Client: A phenylalanine sits on a helix at this site, beside a leucine. The target is a rhodanese domain-containing protein from Thermodesulfobacteriota: MLRIISSFVGLLISVLPGHAEDDVNIIDIVQTDRLLQDGAVFIDNRLEQKFFLGHIKGAVNLPFFVENDPGNKMTRENLFKAIGDKETVVFYCTGNQRAYHALKQAKQWGVSAEMYWYKNGFEEWKMLKKKIVD

The starting nanobody is: QVQLVESGGGLVQAGGSLRLSCAASGITVSKYKMGWYRQAPGKERELVAGINADGTSIYYADSVKGRFTISRDNAKNTVYLQMNSLKPEDTAVYYCAAMESPSLQAIYWGQGTQVTVSS

Predicted structure:
């Protein structure tokens, strides 16, 4: 469990927003950059257009949408191929929850690599002027 | 100083073909990510095809995949959009764009060329 954040007593009882995220390893930009340098597989869950315009070096673009959205391009087959025999995989998107849902789907498919969610995503990476490729 | 000049638009029957050209001056096209955008009346401008600076990555919107081909001729400093099997929904003003690489925004725009596909 990451952290229980409570603004006041009433909120603590009614909502624990972290329960949707408490089975997931969330990493910050420093940890993300270190995993990139260490050769972790990066999965970019953004749309193909955004990936074309710029992405994290070496990332594999597997656009993910929740449910039966026709924009979903991440399949069990292409995710397992992208990971191969690597021991670590990082999922990222723009900075919303799309990559979290992709990671949860990968967990359901039985991915054995250690899975991390770069929660603040490509918007943070760009804002802090980290290296971007196309 | 920088100019992107589109040509090759016009009126065409559904199922027909057009080739758009974007002649650039003031920049070297091989140093920029080049794209073709289109805008239909009442719609937002959308990227339909793009080629990165070194030519190793090409993008097509799903609506045009298999029908449109982006290419460039570095000696002529020109980018092309071959449009085959045209449909009425391809009717739009087509704009050439040069984008800073790597960048999420166009830096330079052409004035556009009208493509009208009649059924």
């Amino acid at each position: 469990m990451l952290r229980i954040i409570s603004s006041f007593v009433g909120l603590l009882i009614s909502v624990l927003p972290g329960h949707a995220e408490d089975d997931v390893n969330i990493i910050d930009i420093v940890q993300t950059d270190r995993l990139l340098q260490d050769g972790a597989v990066f999965i970019d869950n953004r749309l193909e257009q955004k990936f074309f315009l710029g992405h994290i070096k070496g990332a594999v673009n597997l656009p993910f949408f929740v449910e039966n959205d026709p924009g979903n391009k991440m399949t069990r087959e292409n995710l397992f191929k992208a990971i191969g025999d690597k021991e670590t995989v990082v999922f990222y998107c723009t900075g919303n929850q799309r990559a979290y849902h992709a990671l949860k789907q990968a967990k359901q498919w039985g991915v054995s690599a250690e899975m991390y969610w770069y929660k603040n995503g490509f918007e943070e990476w760009k804002m802090l002027k980290k290296k971007i490729v196309d | 100083q920088v100019q992107l000049v589109e040509s090759g638009g016009g009126l065409v029957q559904a199922g027909g073909s057009l080739r758009l050209s974007c002649a650039a001056s003031g920049i070297t096209v091989s140093k920029y990510k080049m794209g073709w955008y289109r805008q239909a009346p009442g719609k937002e401008r959308e990227l339909v095809a793009g080629i990165n600076a070194d030519g190793t990555s090409i993008y097509y919107a799903d609506s045009v995949k298999g029908r449109f081909t982006i290419s460039r001729d570095n000696a002529k400093n020109t980018v092309y959009l071959q449009m085959n099997s045209l449909k009425p929904e391809d009717t739009a003003v087509y704009y050439c764009a040069a984008m800073e690489s790597p960048s999420l925004q166009a830096i330079y725009w052409g004035q556009g060329t009208q493509v009208t596909v009649s059924s």

What holds them together?

Consultant: All structures and outcomes here are computed predictions, with nothing measured. Numbering is sequential along each chain, not by an antibody scheme. That phenylalanine is the target's Phe52, covered by the binder's Lys33, Leu47 and Tyr59. Lys33 also forms a salt bridge with target Asp134. Mutations are always in the binder, and the residues they touch belong to the target.

Client: In CDR2, Gly50 grazes Phe52; in CDR3, Pro102 packs on Ile132, Val133 and Asp134. Will Gly50→Met with Pro102→Ile bind worse?

Consultant: Yes, far worse in the prediction. Met50 packs on Phe52, but Ile102 makes no steady contact. Binder Lys33 loses its hydrogen bond to Phe52, Leu47 its packing there, and Asn52 its hydrogen bond to Asp134. Methionine may crowd its neighbours off the ring.

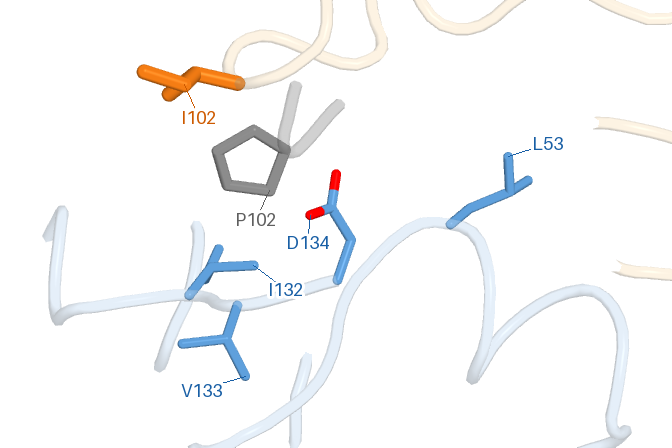
Pro102→Ile near target Ile132, Val133 and Asp134, with the old side chain gray, the new one orange and target residues blue. The close-ups each come from a single predicted structure, whose polar contacts are dashed; the text goes by what most predictions agree on, which may be fewer bonds.

Client: Lys33 in CDR1 hydrogen-bonds to the backbone of Phe52 and Leu53, Tyr59 packs on Glu48, Gln49 and Phe52, and Leu104 on Leu53 and Lys126. Does combining Lys33→Phe, Tyr59→Gly, Pro102→Ala and Leu104→Phe affect binding at all?

Consultant: Yes, it greatly weakens predicted binding, leaving no reliable pose. Removing both lysine's charge and tyrosine's ring plausibly strips away the main anchors.

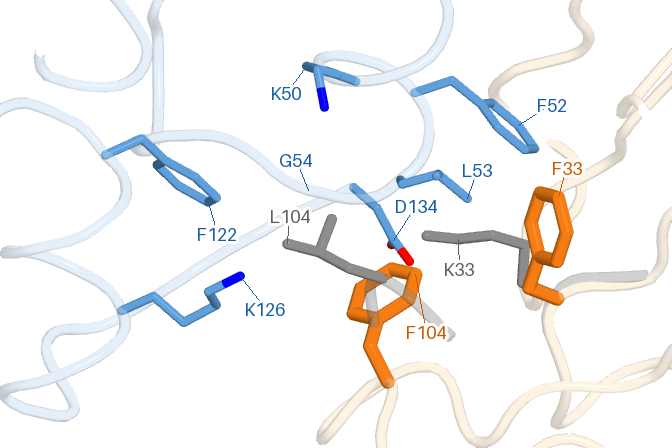
Lys33→Phe and Leu104→Phe overlaid on the lead's pose, near target Phe52, Leu53, Lys126 and Asp134.

Client: Gly50, Ile51 and Ser57 all brush Phe52, and Ser57 also Asp134. Predict the consequence of Gly50→Asp, Ile51→Leu, Ser57→Gly and Leu104→Phe.

Consultant: Probably much weaker engagement. The binder finds no convincing placement. Aspartate may be costly to bury beside an aromatic ring, though any of the four could contribute.

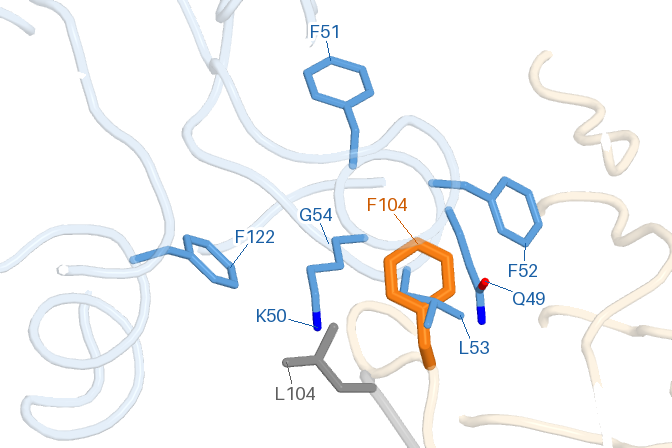
Leu104→Phe overlaid on the lead's pose, near target Leu53, Gly54 and Phe122.

Client: Ser101 hydrogen-bonds to Asp134, and Ser103 skims Leu53. I need a binder at least as good as the current lead. Does Gly50→Ser, Tyr59→Asn, Ser101→Leu and Ser103→Gly clear that bar?

Consultant: No, it is predicted to fall far short, with its docking unresolved. Asparagine likely cannot replace tyrosine's broad cover of the helix.

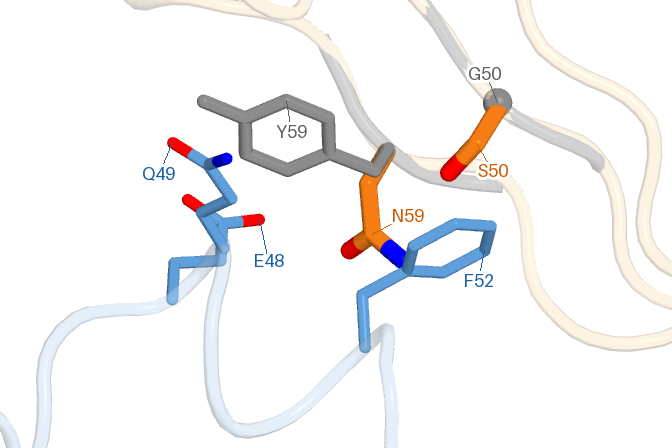
Tyr59→Asn and Gly50→Ser overlaid on the lead's pose, near target Glu48, Gln49 and Phe52.

Client: Does Lys33→Phe with Ser57→Asn, changing the salt-bridge partner of Asp134 and a light contact, weaken or strengthen the association?

Consultant: It weakens it sharply in the model, and no dependable pose emerges. Lys33 is the likelier cause, since phenylalanine can neither donate side-chain hydrogen bonds nor pair with an acid.

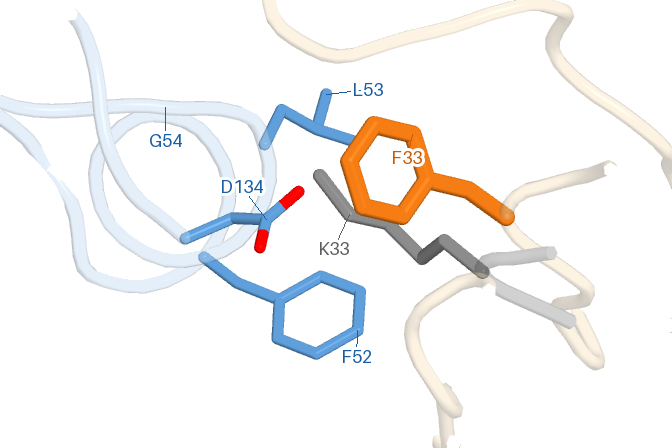
Lys33→Phe beside target Phe52, Leu53 and Asp134.

Client: Gly50→Arg, Ile51→Gln and Ser57→Ala change three light contacts with Phe52, and Pro102→Val changes the packing near Ile132. Will this design bind worse?

Consultant: Yes, much worse by prediction, with no trustworthy placement. Arginine may simply not fit where glycine sits.

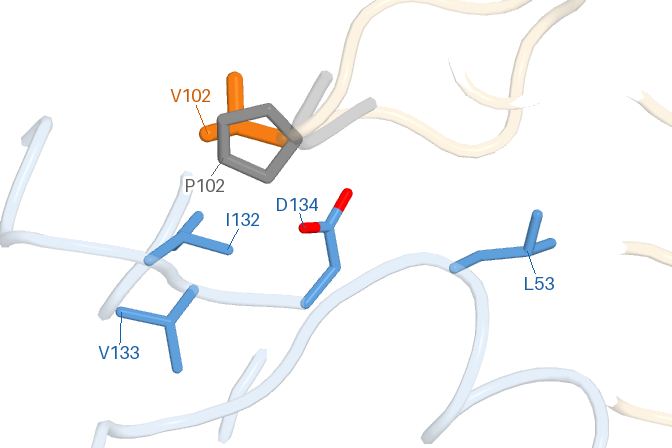
Pro102→Val overlaid on the lead's pose, near target Ile132, Val133 and Asp134.

Client: Ser57 lies at the edge of Phe52, while Tyr59 packs against it. Does Ser57→Thr with Tyr59→Ile do anything to binding?

Consultant: Yes, expected binding drops steeply, and the pose is uncertain. Threonine is a modest change, so I suspect position 59, where a branched side chain lacks tyrosine's reach and flat face.

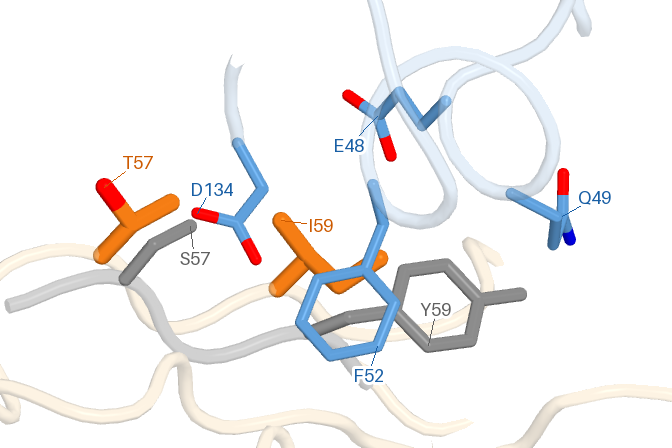
Tyr59→Ile and Ser57→Thr beside target Glu48, Gln49, Phe52 and Asp134.

Client: Tyr59 rests on the helix and Pro102 on the target's tail. What do you predict for Tyr59→Val with Pro102→Leu?

Consultant: Probably far weaker engagement, without a settled pose. Both replacements are hydrophobic, which suggests that greasiness cannot substitute for shape.

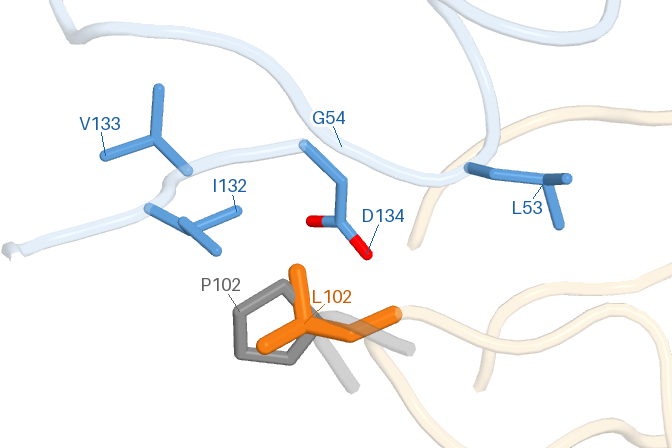
Pro102→Leu beside target Ile132, Val133 and Asp134.

Client: At those same two contacts, does Tyr59→Glu with Pro102→Asn at least match the current lead?

Consultant: No, the prediction puts it far below, with no credible docking. Glutamate would bring a negative charge near target Glu48, possibly adding repulsion to the lost ring.

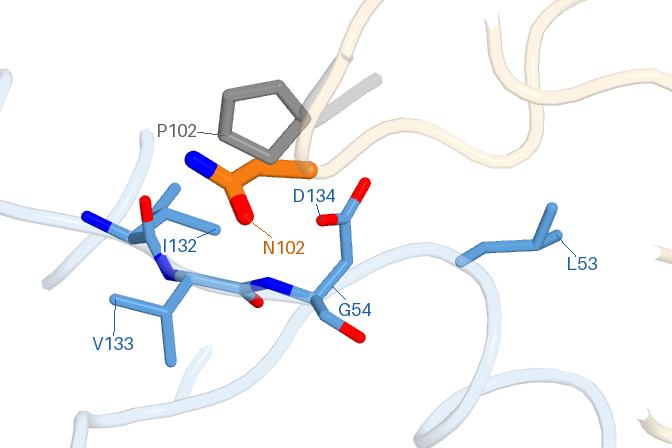
Pro102→Asn overlaid on the lead's pose, near target Ile132, Val133 and Asp134.

Client: Gly50 and Tyr59 both meet Phe52, and Tyr59 also Glu48. Does Gly50→Ala with Tyr59→Arg weaken or strengthen the association?

Consultant: It weakens it greatly, as computed, and the binder has no clear position. Arginine could in principle pair with Glu48, but that apparently does not offset losing tyrosine, filling glycine's space, or both.

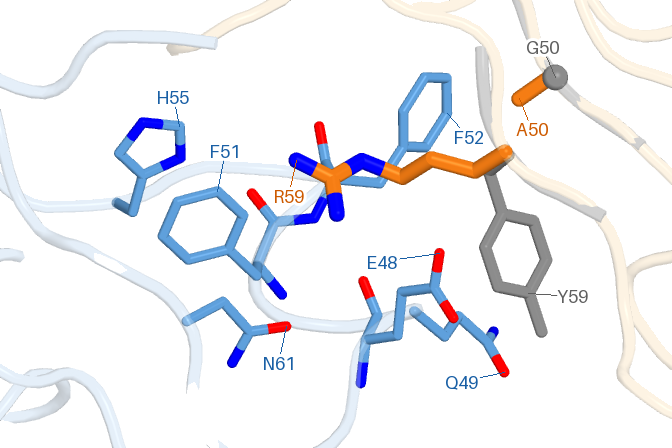
Tyr59→Arg and Gly50→Ala overlaid on the lead's pose, near target Glu48, Gln49 and Phe52.

Client: Gly50 and Ser57 border Phe52, Ser101 bonds to Asp134, and Leu104 touches Lys126. Will Gly50→Leu, Ser57→Arg, Ser101→Glu and Leu104→Lys bind worse?

Consultant: Yes, far worse in the model, which gives no firm pose. Glu101 near Asp134 and Lys104 near Lys126 could each set like charges together, while Leu50 may crowd Phe52.

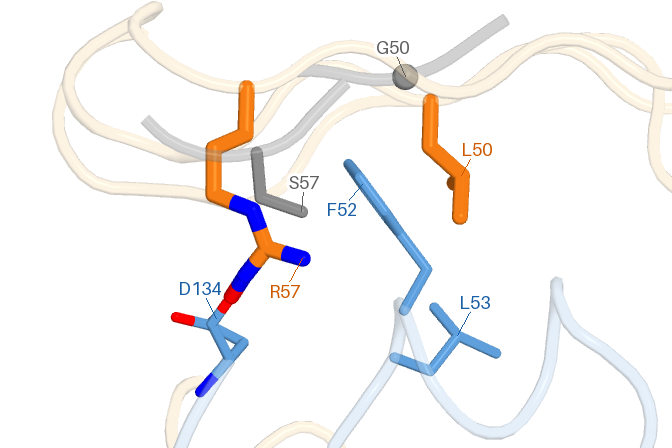
Ser57→Arg and Gly50→Leu beside target Phe52, Leu53 and Asp134.

Client: Gly50→Ile and Tyr59→Phe change contacts with Phe52, Ser101→Asp the bond to Asp134, and Leu104→Val the packing on Leu53. Do they affect binding?

Consultant: Yes, they are predicted to weaken it severely, leaving the arrangement undetermined. Phenylalanine keeps the ring, but with added bulk at 50 and an acid near Asp134, we cannot tell whether tyrosine's hydroxyl matters.

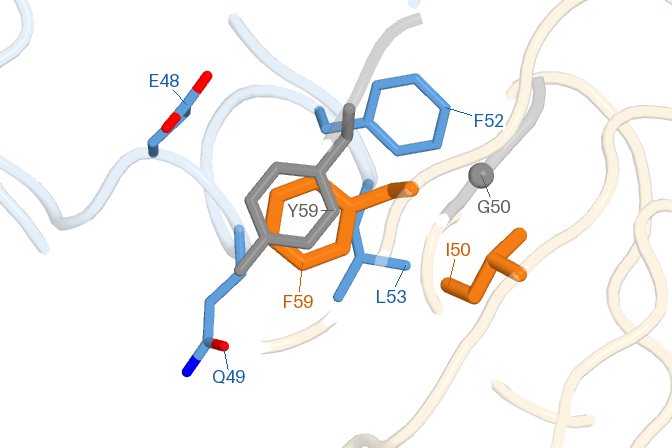
Tyr59→Phe and Gly50→Ile beside target Glu48, Gln49 and Phe52.

Client: Ser103 skims Leu53, and Leu104 packs on Leu53 and Lys126. Predict the consequence of Ser103→Ala with Leu104→Thr.

Consultant: Probably stronger engagement, so this becomes the current lead. Ala103 still skims Leu53, and Thr104 lightly touches Leu53, Phe122 and Lys126. These contacts do not explain the gain, though a smaller, partly polar residue may suit a spot beside lysine.

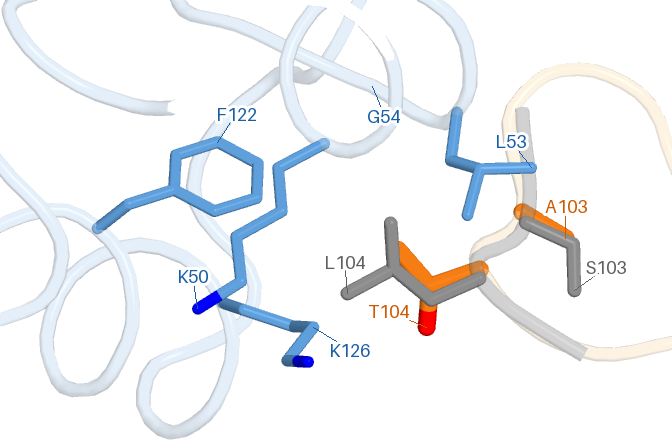
Leu104→Thr and Ser103→Ala beside target Leu53, Phe122 and Lys126.

Client: Val29 and Gln105 make no steady contact, Met99 grazes Leu53, and Ser101 bonds to Asp134. Does adding Val29→Ile, Met99→Phe, Ser101→Pro and Gln105→Glu give something at least as good as the current lead?

Consultant: Yes, it is predicted to surpass it, and all four carry forward. Phe99 packs on Leu53 and Glu105 brushes Lys126, while Ile29 and Pro101 make no lasting contact. The hydrogen bond from 101 disappears, as does Pro102's packing on the tail, so neither seems essential. Better cover of Leu53, complementary charge or a stiffer loop could each compensate.

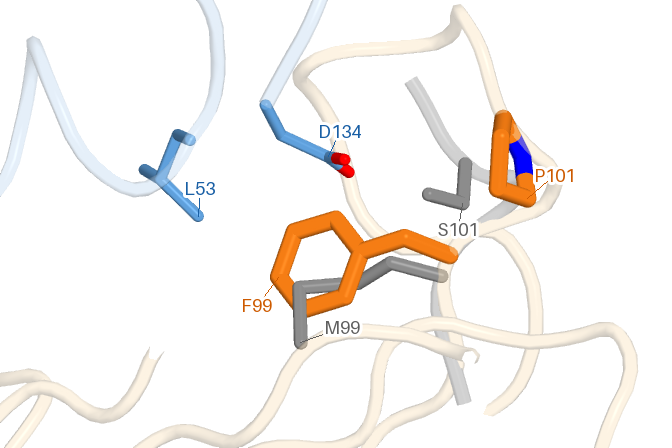
Met99→Phe and Ser101→Pro beside target Leu53 and Asp134.

Client: Binder Gly50, Asn52 and Ile58 now just brush target Phe52, Asn52 also Asp134, and Tyr59 still packs on the helix. Does Gly50→Arg, Asn52→Ser, Ile58→Thr and Tyr59→Leu weaken or strengthen the association?

Consultant: It weakens it heavily in the prediction, with no reliable pose, so the current lead stays. The altered CDR3 apparently cannot make up for disturbing the surface around Phe52.

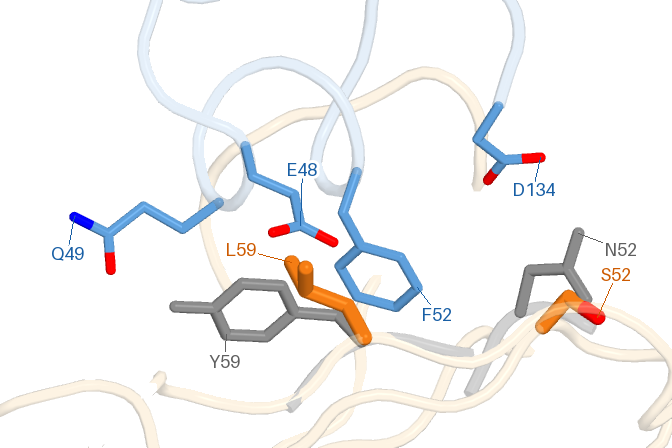
Tyr59→Leu and Asn52→Ser overlaid on the lead's pose, near target Glu48, Gln49, Phe52 and Asp134.

Client: Which design is best overall?

Consultant: The one carrying Val29→Ile, Met99→Phe, Ser101→Pro, Ser103→Ala, Leu104→Thr and Gln105→Glu. It is predicted to bind far better than the start, with moderate confidence in its interface: QVQLVESGGGLVQAGGSLRLSCAASGITISKYKMGWYRQAPGKERELVAGINADGTSIYYADSVKGRFTISRDNAKNTVYLQMNSLKPEDTAVYYCAAFEPPATEAIYWGQGTQVTVSS

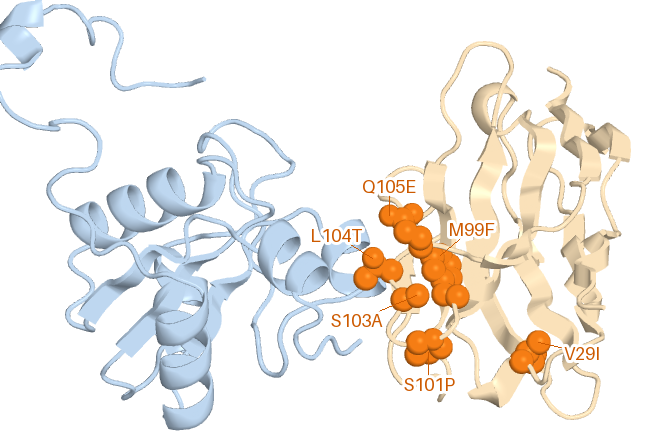
The final complex, with the target pale blue, the binder pale orange and side chains that differ from the start as orange spheres.

Client: What does this target want from a binder?

Consultant: The predictions favor surrounding its Phe52 and Leu53 with the binder's Leu47, Tyr59 and Phe99, while Lys33 bonds to their backbone and pairs with target Asp134. At binder position 104 they favor threonine, which in the final model packs on target Leu53 and Phe122 and hydrogen-bonds to Lys126. Binder Lys65 pairs with target Glu48, although binder Asp62 sits near that same acid.

They argue against replacing the binder's Lys33 or Tyr59, or adding a side chain at Gly50, and more tentatively against like charges beside target Glu48, Lys126 or Asp134. No mutation appears alone, so these are inferences from combinations. The predicted room for improvement lies mainly in CDR3, around the target's Leu53 and Lys126.